The target is a CinA C-terminal domain-containing protein from Actinomycetes. The site is a patch of β-strands bordered by helices and loop residues, and the binder is a 123-residue nanobody. Every structure described here, and every gain, loss or tie in binding, is computed rather than measured.

Target sequence: MLATKVVQQLSSRGETLAFCESLSAGLASATIAQVPGASAVLRGGLITYATDLKVALAHVPQELVDEYGVVSPETAVAMAKGTRWVCDATWAVSLTGVAGPDSQEGHPVGEVFIACAGPDGVGVIRAQHPNGQELLHGDRNEIRTQAVDRALELLLNCL

Starting nanobody: EVQLLESGGGEVQPGGSLRLSCAASGFTFSSYAMSWYRQAPGKQREWVSTIVDDGRTYYAESVKGRFTISRDNAKNTLYLQMSSLRAEDTAVYYCAKGQQPIVVGFSNLYDYWGQGTLVTVKP

Computed backbone of the complex, before any changes:
Amino acid sequence: MLATKVVQQLSSRGETLAFCESLSAGLASATIAQVPGASAVLRGGLITYATDLKVALAHVPQELVDEYGVVSPETAVAMAKGTRWVCDATWAVSLTGVAGPDSQEGHPVGEVFIACAGPDGVGVIRAQHPNGQELLHGDRNEIRTQAVDRALELLLNCL
Amino acid sequence: EVQLLESGGGEVQPGGSLRLSCAASGFTFSSYAMSWYRQAPGKQREWVSTIVDDGRTYYAESVKGRFTISRDNAKNTLYLQMSSLRAEDTAVYYCAKGQQPIVVGFSNLYDYWGQGTLVTVKP
Repeated sequence: MLATKVVQQLSSRGETLAFCESLSAGLASATIAQVPGASAVLRGGLITYATDLKVALAHVPQELVDEYGVVSPETAVAMAKGTRWVCDATWAVSLTGVAGPDSQEGHPVGEVFIACAGPDGVGVIRAQHPNGQELLHGDRNEIRTQAVDRALELLLNCL
Repeated sequence: EVQLLESGGGEVQPGGSLRLSCAASGFTFSSYAMSWYRQAPGKQREWVSTIVDDGRTYYAESVKGRFTISRDNAKNTLYLQMSSLRAEDTAVYYCAKGQQPIVVGFSNLYDYWGQGTLVTVKP
């Protein structure tokens, strides 16, 4: 399981993790918390479901949201950076995007940006379906689950 | 076989300009993010700039406003136009192919790398 690998690798490195979750709304944090030993690595997270909470809690600049919207690589990066600082974590992972069924900000259902902030910088991807399609797909909860899996995979690639 | 061949490096005076090129082959060039990284002597490899499949561009803060990344998908070529060069820009510059159409930042998300081209900005 991805979550077990994440906890094992972070624990062996003496490093910690936090999440900034929009569409996943705590599912990434909960997935890590299921693993025995998670308390040694999981610092916590921010659920920034509403746009204004991205600014208020994760310190995403308002002007960045005004220019790029919340479904963007720029906002995902700011969410991860802000959360890394707020939670005093070694790593922070952010998830923002469209779970559906309606589109958002002109972005299609399944468009999800995931950023990872760590000691050596930050990276961001647009989440891709494992079958090679460029966007995530399925019903709302399938997209949220896929987004969490892509986020844990991104983090593992950074370790 | 994926190949990335950098060219265009050389010596330049401070404030000068250089244009780097990276000839790519062995993959569908237009489908992947492409990046420039650099490594100065005794330092870790540093991300410089990325251009993703749809043409959006991203820059490290240290080069923003001075460097311009571009791609020519018809020629399978990545470019880095460097201007207002400084001594701290001295490094070996690497072209890198992303694992995905949109990926920025961490070097371990880039699966193929060129051999590099040296840029030296004289003091």

Residues are numbered sequentially along each chain, not by an antibody scheme. The nanobody's CDR3 runs along the target strand G121–R126 and reaches the helix bearing L154, N157 and C158, while CDR2 lies near target P73, R126 and E134. Each candidate carries one or more swaps and is compared with the working design, the best sequence up to that point.

Scoring F106H, in CDR3, suggests poorer binding to the target. Binder F106 rests against target C116, G121, V122, G123 and C158, a largely nonpolar surface where the glycines let a ring approach the backbone. The histidine variant has no reliable pose, so its contacts are unknown, but a smaller, more polar ring probably suits this surface less well. F106 stays.

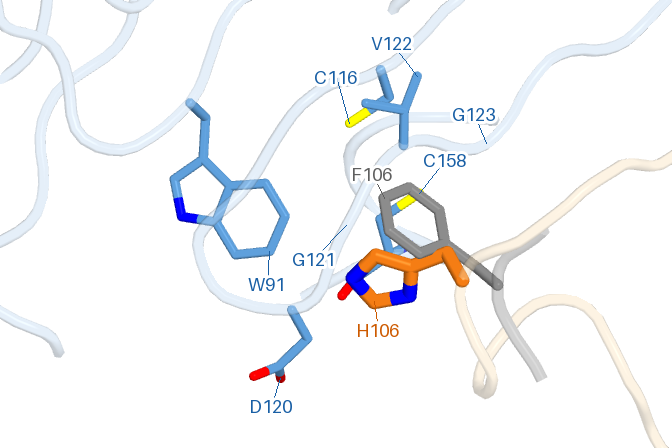
F106H is shown with the old side chain in gray, the new one in orange and target residues, including C116, V122 and C158, in blue. The close-ups each come from a single predicted structure, whose polar contacts are dashed; the discussion ignores those that don't recur across predictions.

The F106S candidate is compared with the working design, and its predicted binding is far worse. Serine removes the ring altogether and offers only a small hydroxyl group to the same patch. This complex cannot be placed with confidence either, though the larger loss fits a need for nonpolar bulk here.

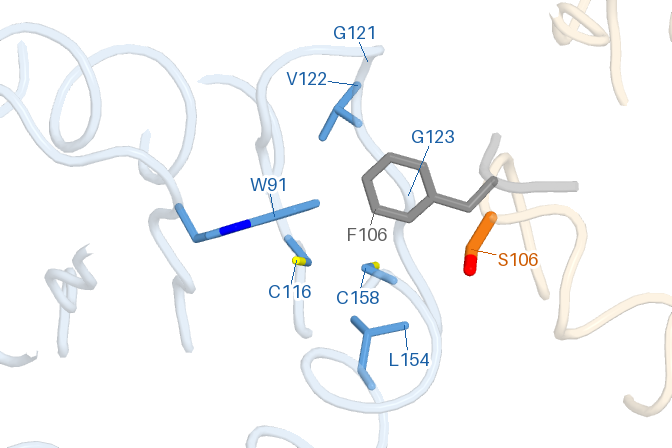
F106S is shown among target W91, C116, G123, L154 and C158.

N108I, further along CDR3, is predicted to make the binder hold the target much more weakly. Binder N108 hydrogen-bonds to the backbone of target N157, which an isoleucine side chain cannot do. Loss of that bond is a plausible cause, although the variant's pose is uncertain. The swap is dropped.

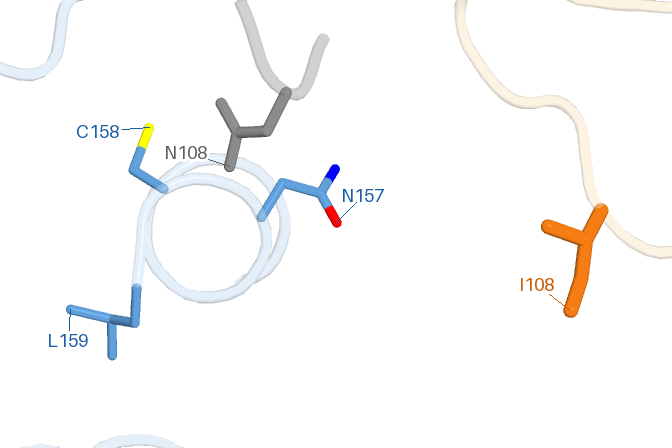
N108I, laid onto the earlier design's pose, is shown beside target N157, C158 and L159.

Evaluating R56L in CDR2 with Q100Y in CDR3 points to weaker predicted binding. Binder R56 sits near the like-charged target R126, whereas L56 makes no lasting contact. Binder Q100 only grazes target I125, R126 and Q128, while Y100 packs against I125. Binder D53 also ceases to lie near the like-charged target E134. These changes look favorable, so the contacts do not explain the loss. Neither swap is kept.

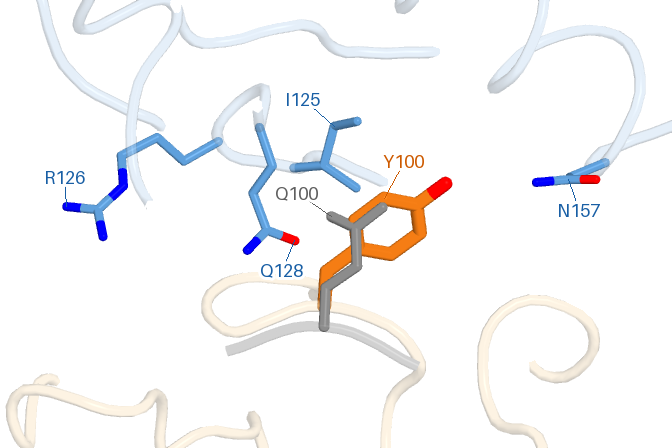
Q100Y is shown near target I125, R126, Q128 and N157.

The candidate pairing P101N and G105L, both in CDR3, is predicted to bind far worse. Binder P101 only brushes target Q128 and E134, and binder G105 lies lightly against target V122 and G123. No dependable pose emerges for the variant. Proline restricts the backbone and glycine permits unusual angles and close approach, so either may matter for loop shape, but their effects cannot be separated here.

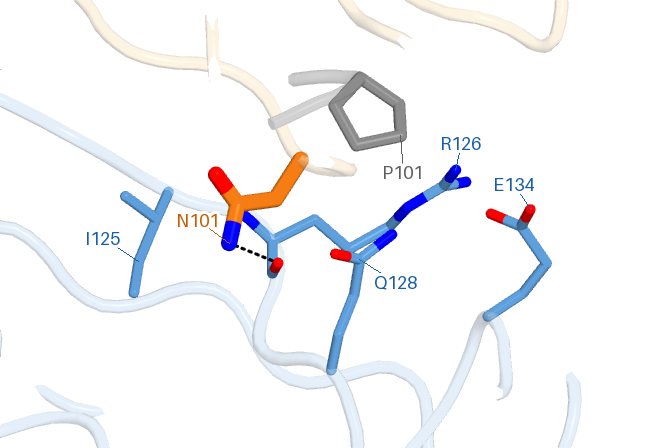
P101N is shown with target I125, R126, Q128 and E134.

I102V, in CDR3, gives the binder a stronger predicted hold on the target. Valine is one carbon smaller than isoleucine, yet keeps both the backbone hydrogen bond to target R126 and the packing against it. The new contacts arise in CDR2, where binder D53 forms a salt bridge with target R126 and binder R56 forms one with target E74. The gain may therefore come from a small shift in how the nanobody sits. V102 enters the working design.

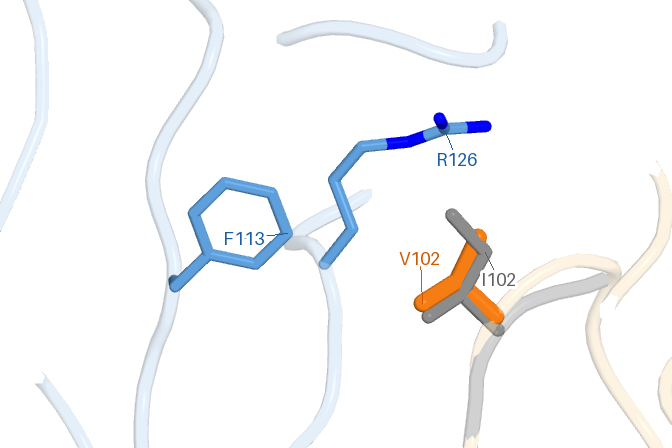
I102V is shown next to target F113 and R126.

Scoring G105H with F106Y suggests much poorer binding. Histidine adds bulk where the binder's glycine skims target V122 and G123, and tyrosine brings a hydroxyl to the ring that lies against target C116 and C158. Crowding or burial of a polar group could be responsible, but the pose is unresolved and neither swap is tested alone. Both are discarded.

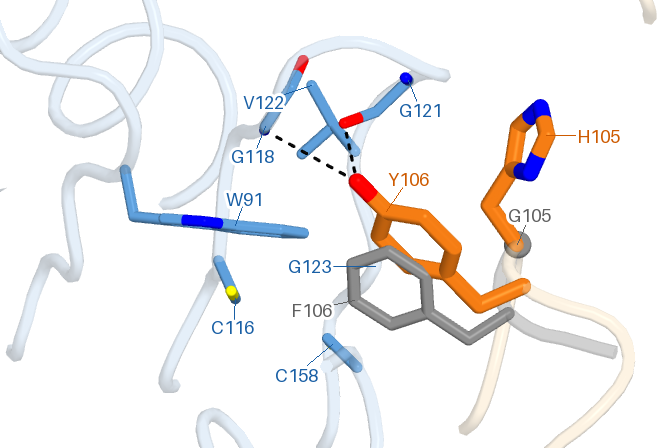
G105H and F106Y are shown with target W91, C116, V122, G123 and C158.

The candidate combining D54S in CDR2 with V102F and V104Y in CDR3 is predicted to bind better than the working design. Binder position 54 has no persistent contact before or after. F102 retains the backbone bond and packing with target R126, and its ring extends to target P73, F113 and I125. Y104 keeps valine's backbone bond and packing with target V124.

Nearby, binder F106 gains a backbone hydrogen bond with target V122 and contact with D120, and binder L109 now meets target G123. Broader packing and longer pairing with the target strand probably contribute, although no single swap can be credited. All three are carried forward.

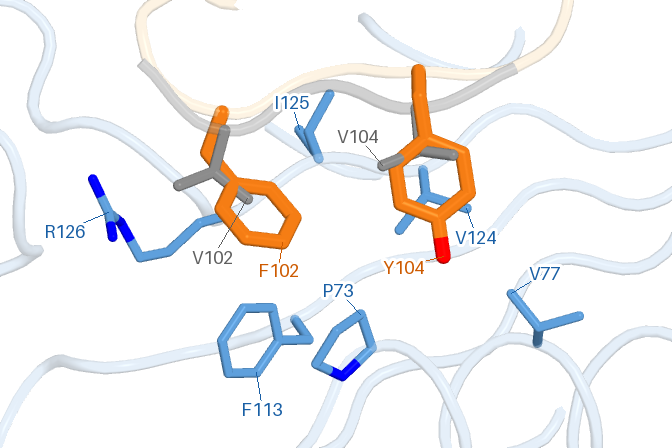
V102F and V104Y are shown against target P73, F113, V124, I125 and R126.

F102V together with G105N leaves the binder with a much weaker predicted grip. The first swap removes the ring that reaches target P73, F113 and I125, and the second puts a side chain close to target V122 and G123. The new contacts cannot be assigned reliably. Valine served at 102 in an earlier working design, which casts some suspicion on N105, but both swaps may contribute.

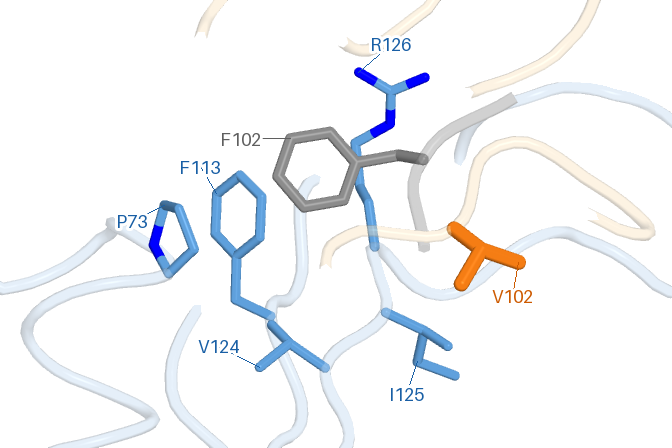
F102V, laid onto the earlier design's pose, is shown with target P73, F113, I125 and R126.

Scoring Y104I suggests essentially unchanged binding. Isoleucine preserves the backbone bond and packing with target V124, so an aromatic ring appears dispensable at 104 in this background. Binder F106 loses contact with target W91 and D120 and its backbone bond with V122, at no evident net cost. The working design retains Y104.

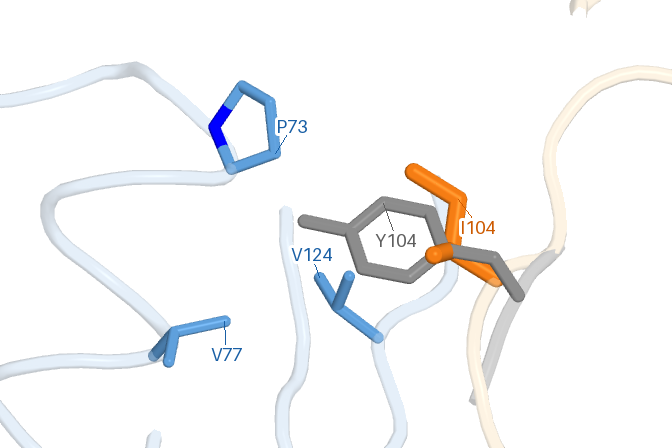
Y104I is shown beside target P73, V77 and V124.

The L109V candidate, altered in CDR3, is computed to bind far worse. Leucine spans target G123 on the strand and L154 on the helix, whereas valine contacts target N157 instead. The shorter side chain seems unable to fill the nonpolar space between strand and helix, so an apparently conservative swap is costly. L109 stays.

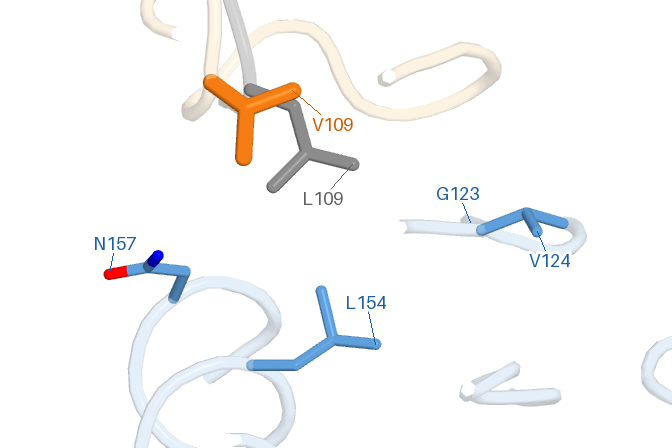
L109V is shown with target G123, V124, L154 and N157.

Q100G with N108T makes the binder hold the target more tightly in the prediction. G100 gives up glutamine's glancing contacts. T108 preserves the hydrogen bond to the backbone of target N157, adds further hydrogen bonding to that residue, including through its own backbone, and packs against it. Elsewhere, binder Y104 gains target P73, while binder F102 and F106 lose target I125 and D120, respectively.

Threonine is β-branched like the isoleucine tried earlier but carries a hydroxyl, which may explain its fit at the helix end. Glycine could also help by letting the loop relax, so the gain belongs to the pair. Both swaps join the working design.

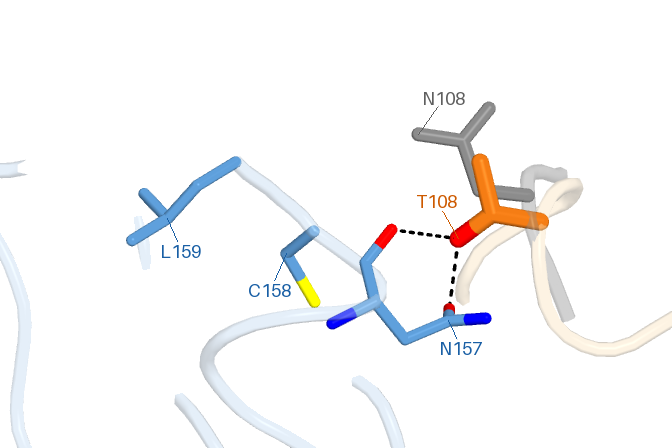
N108T is shown beside target N157, C158 and L159.

Evaluating F102L with Y104V points to much weaker predicted binding. The backbone bonds to target R126 and V124 survive, but L102 trades target F113 for I125, and V104 does not reach target P73. Binder Y58 also loses P73, and binder F106 loses target W91 and its backbone bond with V122. Binder P101 gains contact with target Q128. The two smaller side chains together appear to loosen packing across the site, and neither is adopted.

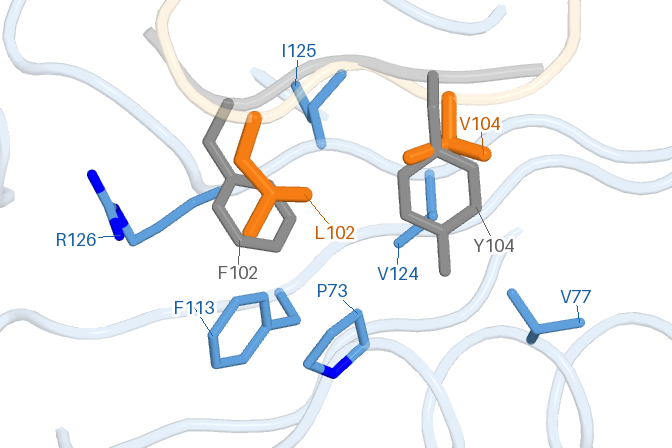
F102L and Y104V are shown with target P73, F113, V124, I125 and R126.

The candidate carrying R56L and Y104L is predicted to bind worse. L56 forfeits the salt bridge to target E74 and finds no stable partner. L104 holds on to target V124 but loses P73. Binder F102 and L109 gain target I125 and binder P101 gains Q128, while binder F106 and L109 lose target W91 and G123, respectively. Both candidates containing R56L fare worse, which hints that arginine is useful, but each includes a second swap.

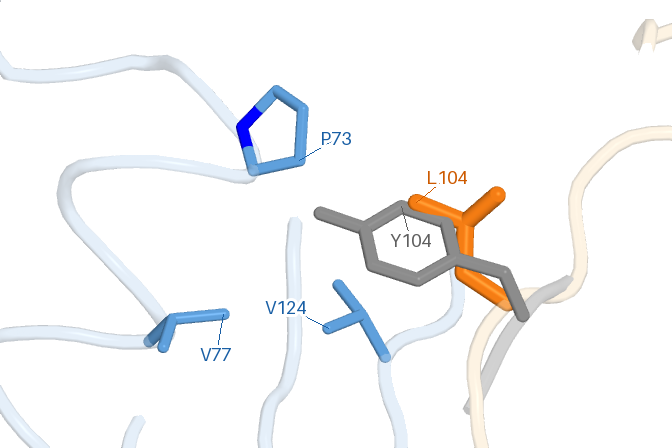
Y104L is shown near target P73, V77 and V124.

F102I, Y104I and G105N together are expected to weaken the binder's hold greatly. The modelled loop slips along the target strand: the backbone bond from binder 102 moves from target R126 to V124, and that from binder 104 moves from V124 to V122. I102 packs against target P73 and V124, and N105 hydrogen-bonds to the backbone of target D120. Binder Y58 loses target P73, binder V103 loses I125, and binder F106 loses its backbone bond with V122. This shift in register probably underlies the loss, though it cannot be traced to one swap.

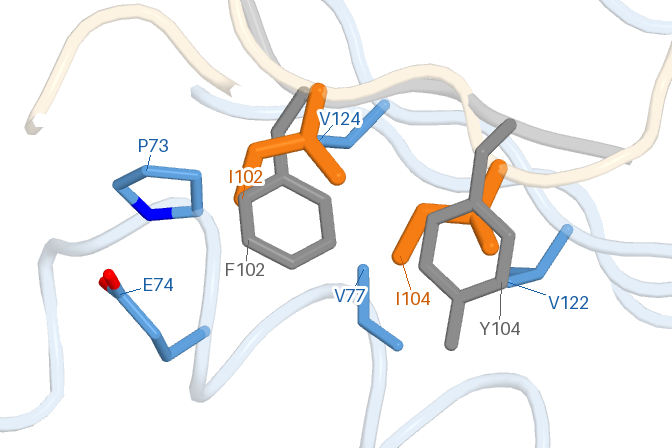
F102I and Y104I are shown with target P73, E74, V122 and V124, with the old binder laid onto the new pose.

The best design overall is the working design formed by adding Q100G and N108T. It differs from the start by D54S, Q100G, I102F, V104Y and N108T. Its predicted binding is far better than that of the starting nanobody, and its interface is modelled with confidence.

Final nanobody: EVQLLESGGGEVQPGGSLRLSCAASGFTFSSYAMSWYRQAPGKQREWVSTIVDSGRTYYAESVKGRFTISRDNAKNTLYLQMSSLRAEDTAVYYCAKGQGPFVYGFSTLYDYWGQGTLVTVKP

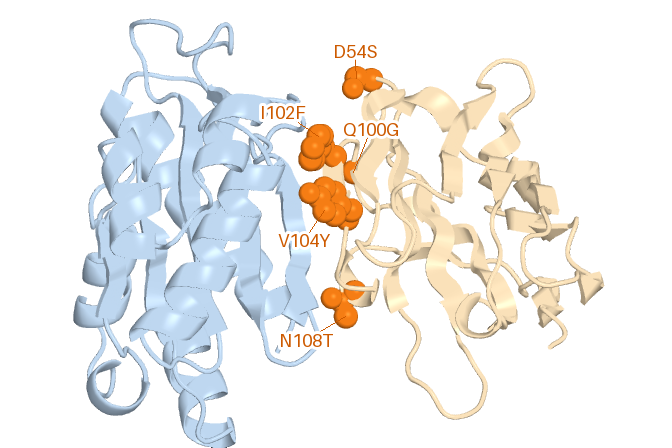
The final complex is shown with the target in pale blue, the binder in pale orange and the side chains that differ from the start as orange spheres.

For this target, the predictions favor a CDR3 that pairs with the exposed strand, with the backbones of binder 102, 104 and 106 bonded to target R126, V124 and V122. Single swaps give the clearest support to phenylalanine at 106, covering the patch around target C116, G123 and C158, and to leucine at 109, long enough to reach target L154. Binder 108 appears to need a small hydrogen-bonding side chain facing target N157, with threonine doing best when paired with G100.

Phenylalanine at 102 and tyrosine at 104 extend the packing to target P73, and F102 also reaches target F113. Size alone is not the rule, however, since valine outperforms isoleucine at 102 and isoleucine matches tyrosine at 104 in one background. Supporting contacts come from binder V103 on target I125, Y58 on target P73 and a positive charge at 56 opposite target E74.

The predictions disfavor smaller, polar residues at binder 106, a shorter side chain at 109, nonpolar isoleucine at 108, and replacing the rings at 102 and 104 together. Every candidate that replaces G105, P101 or R56 also fares worse, so these binder residues are best retained, although each is changed only alongside other swaps.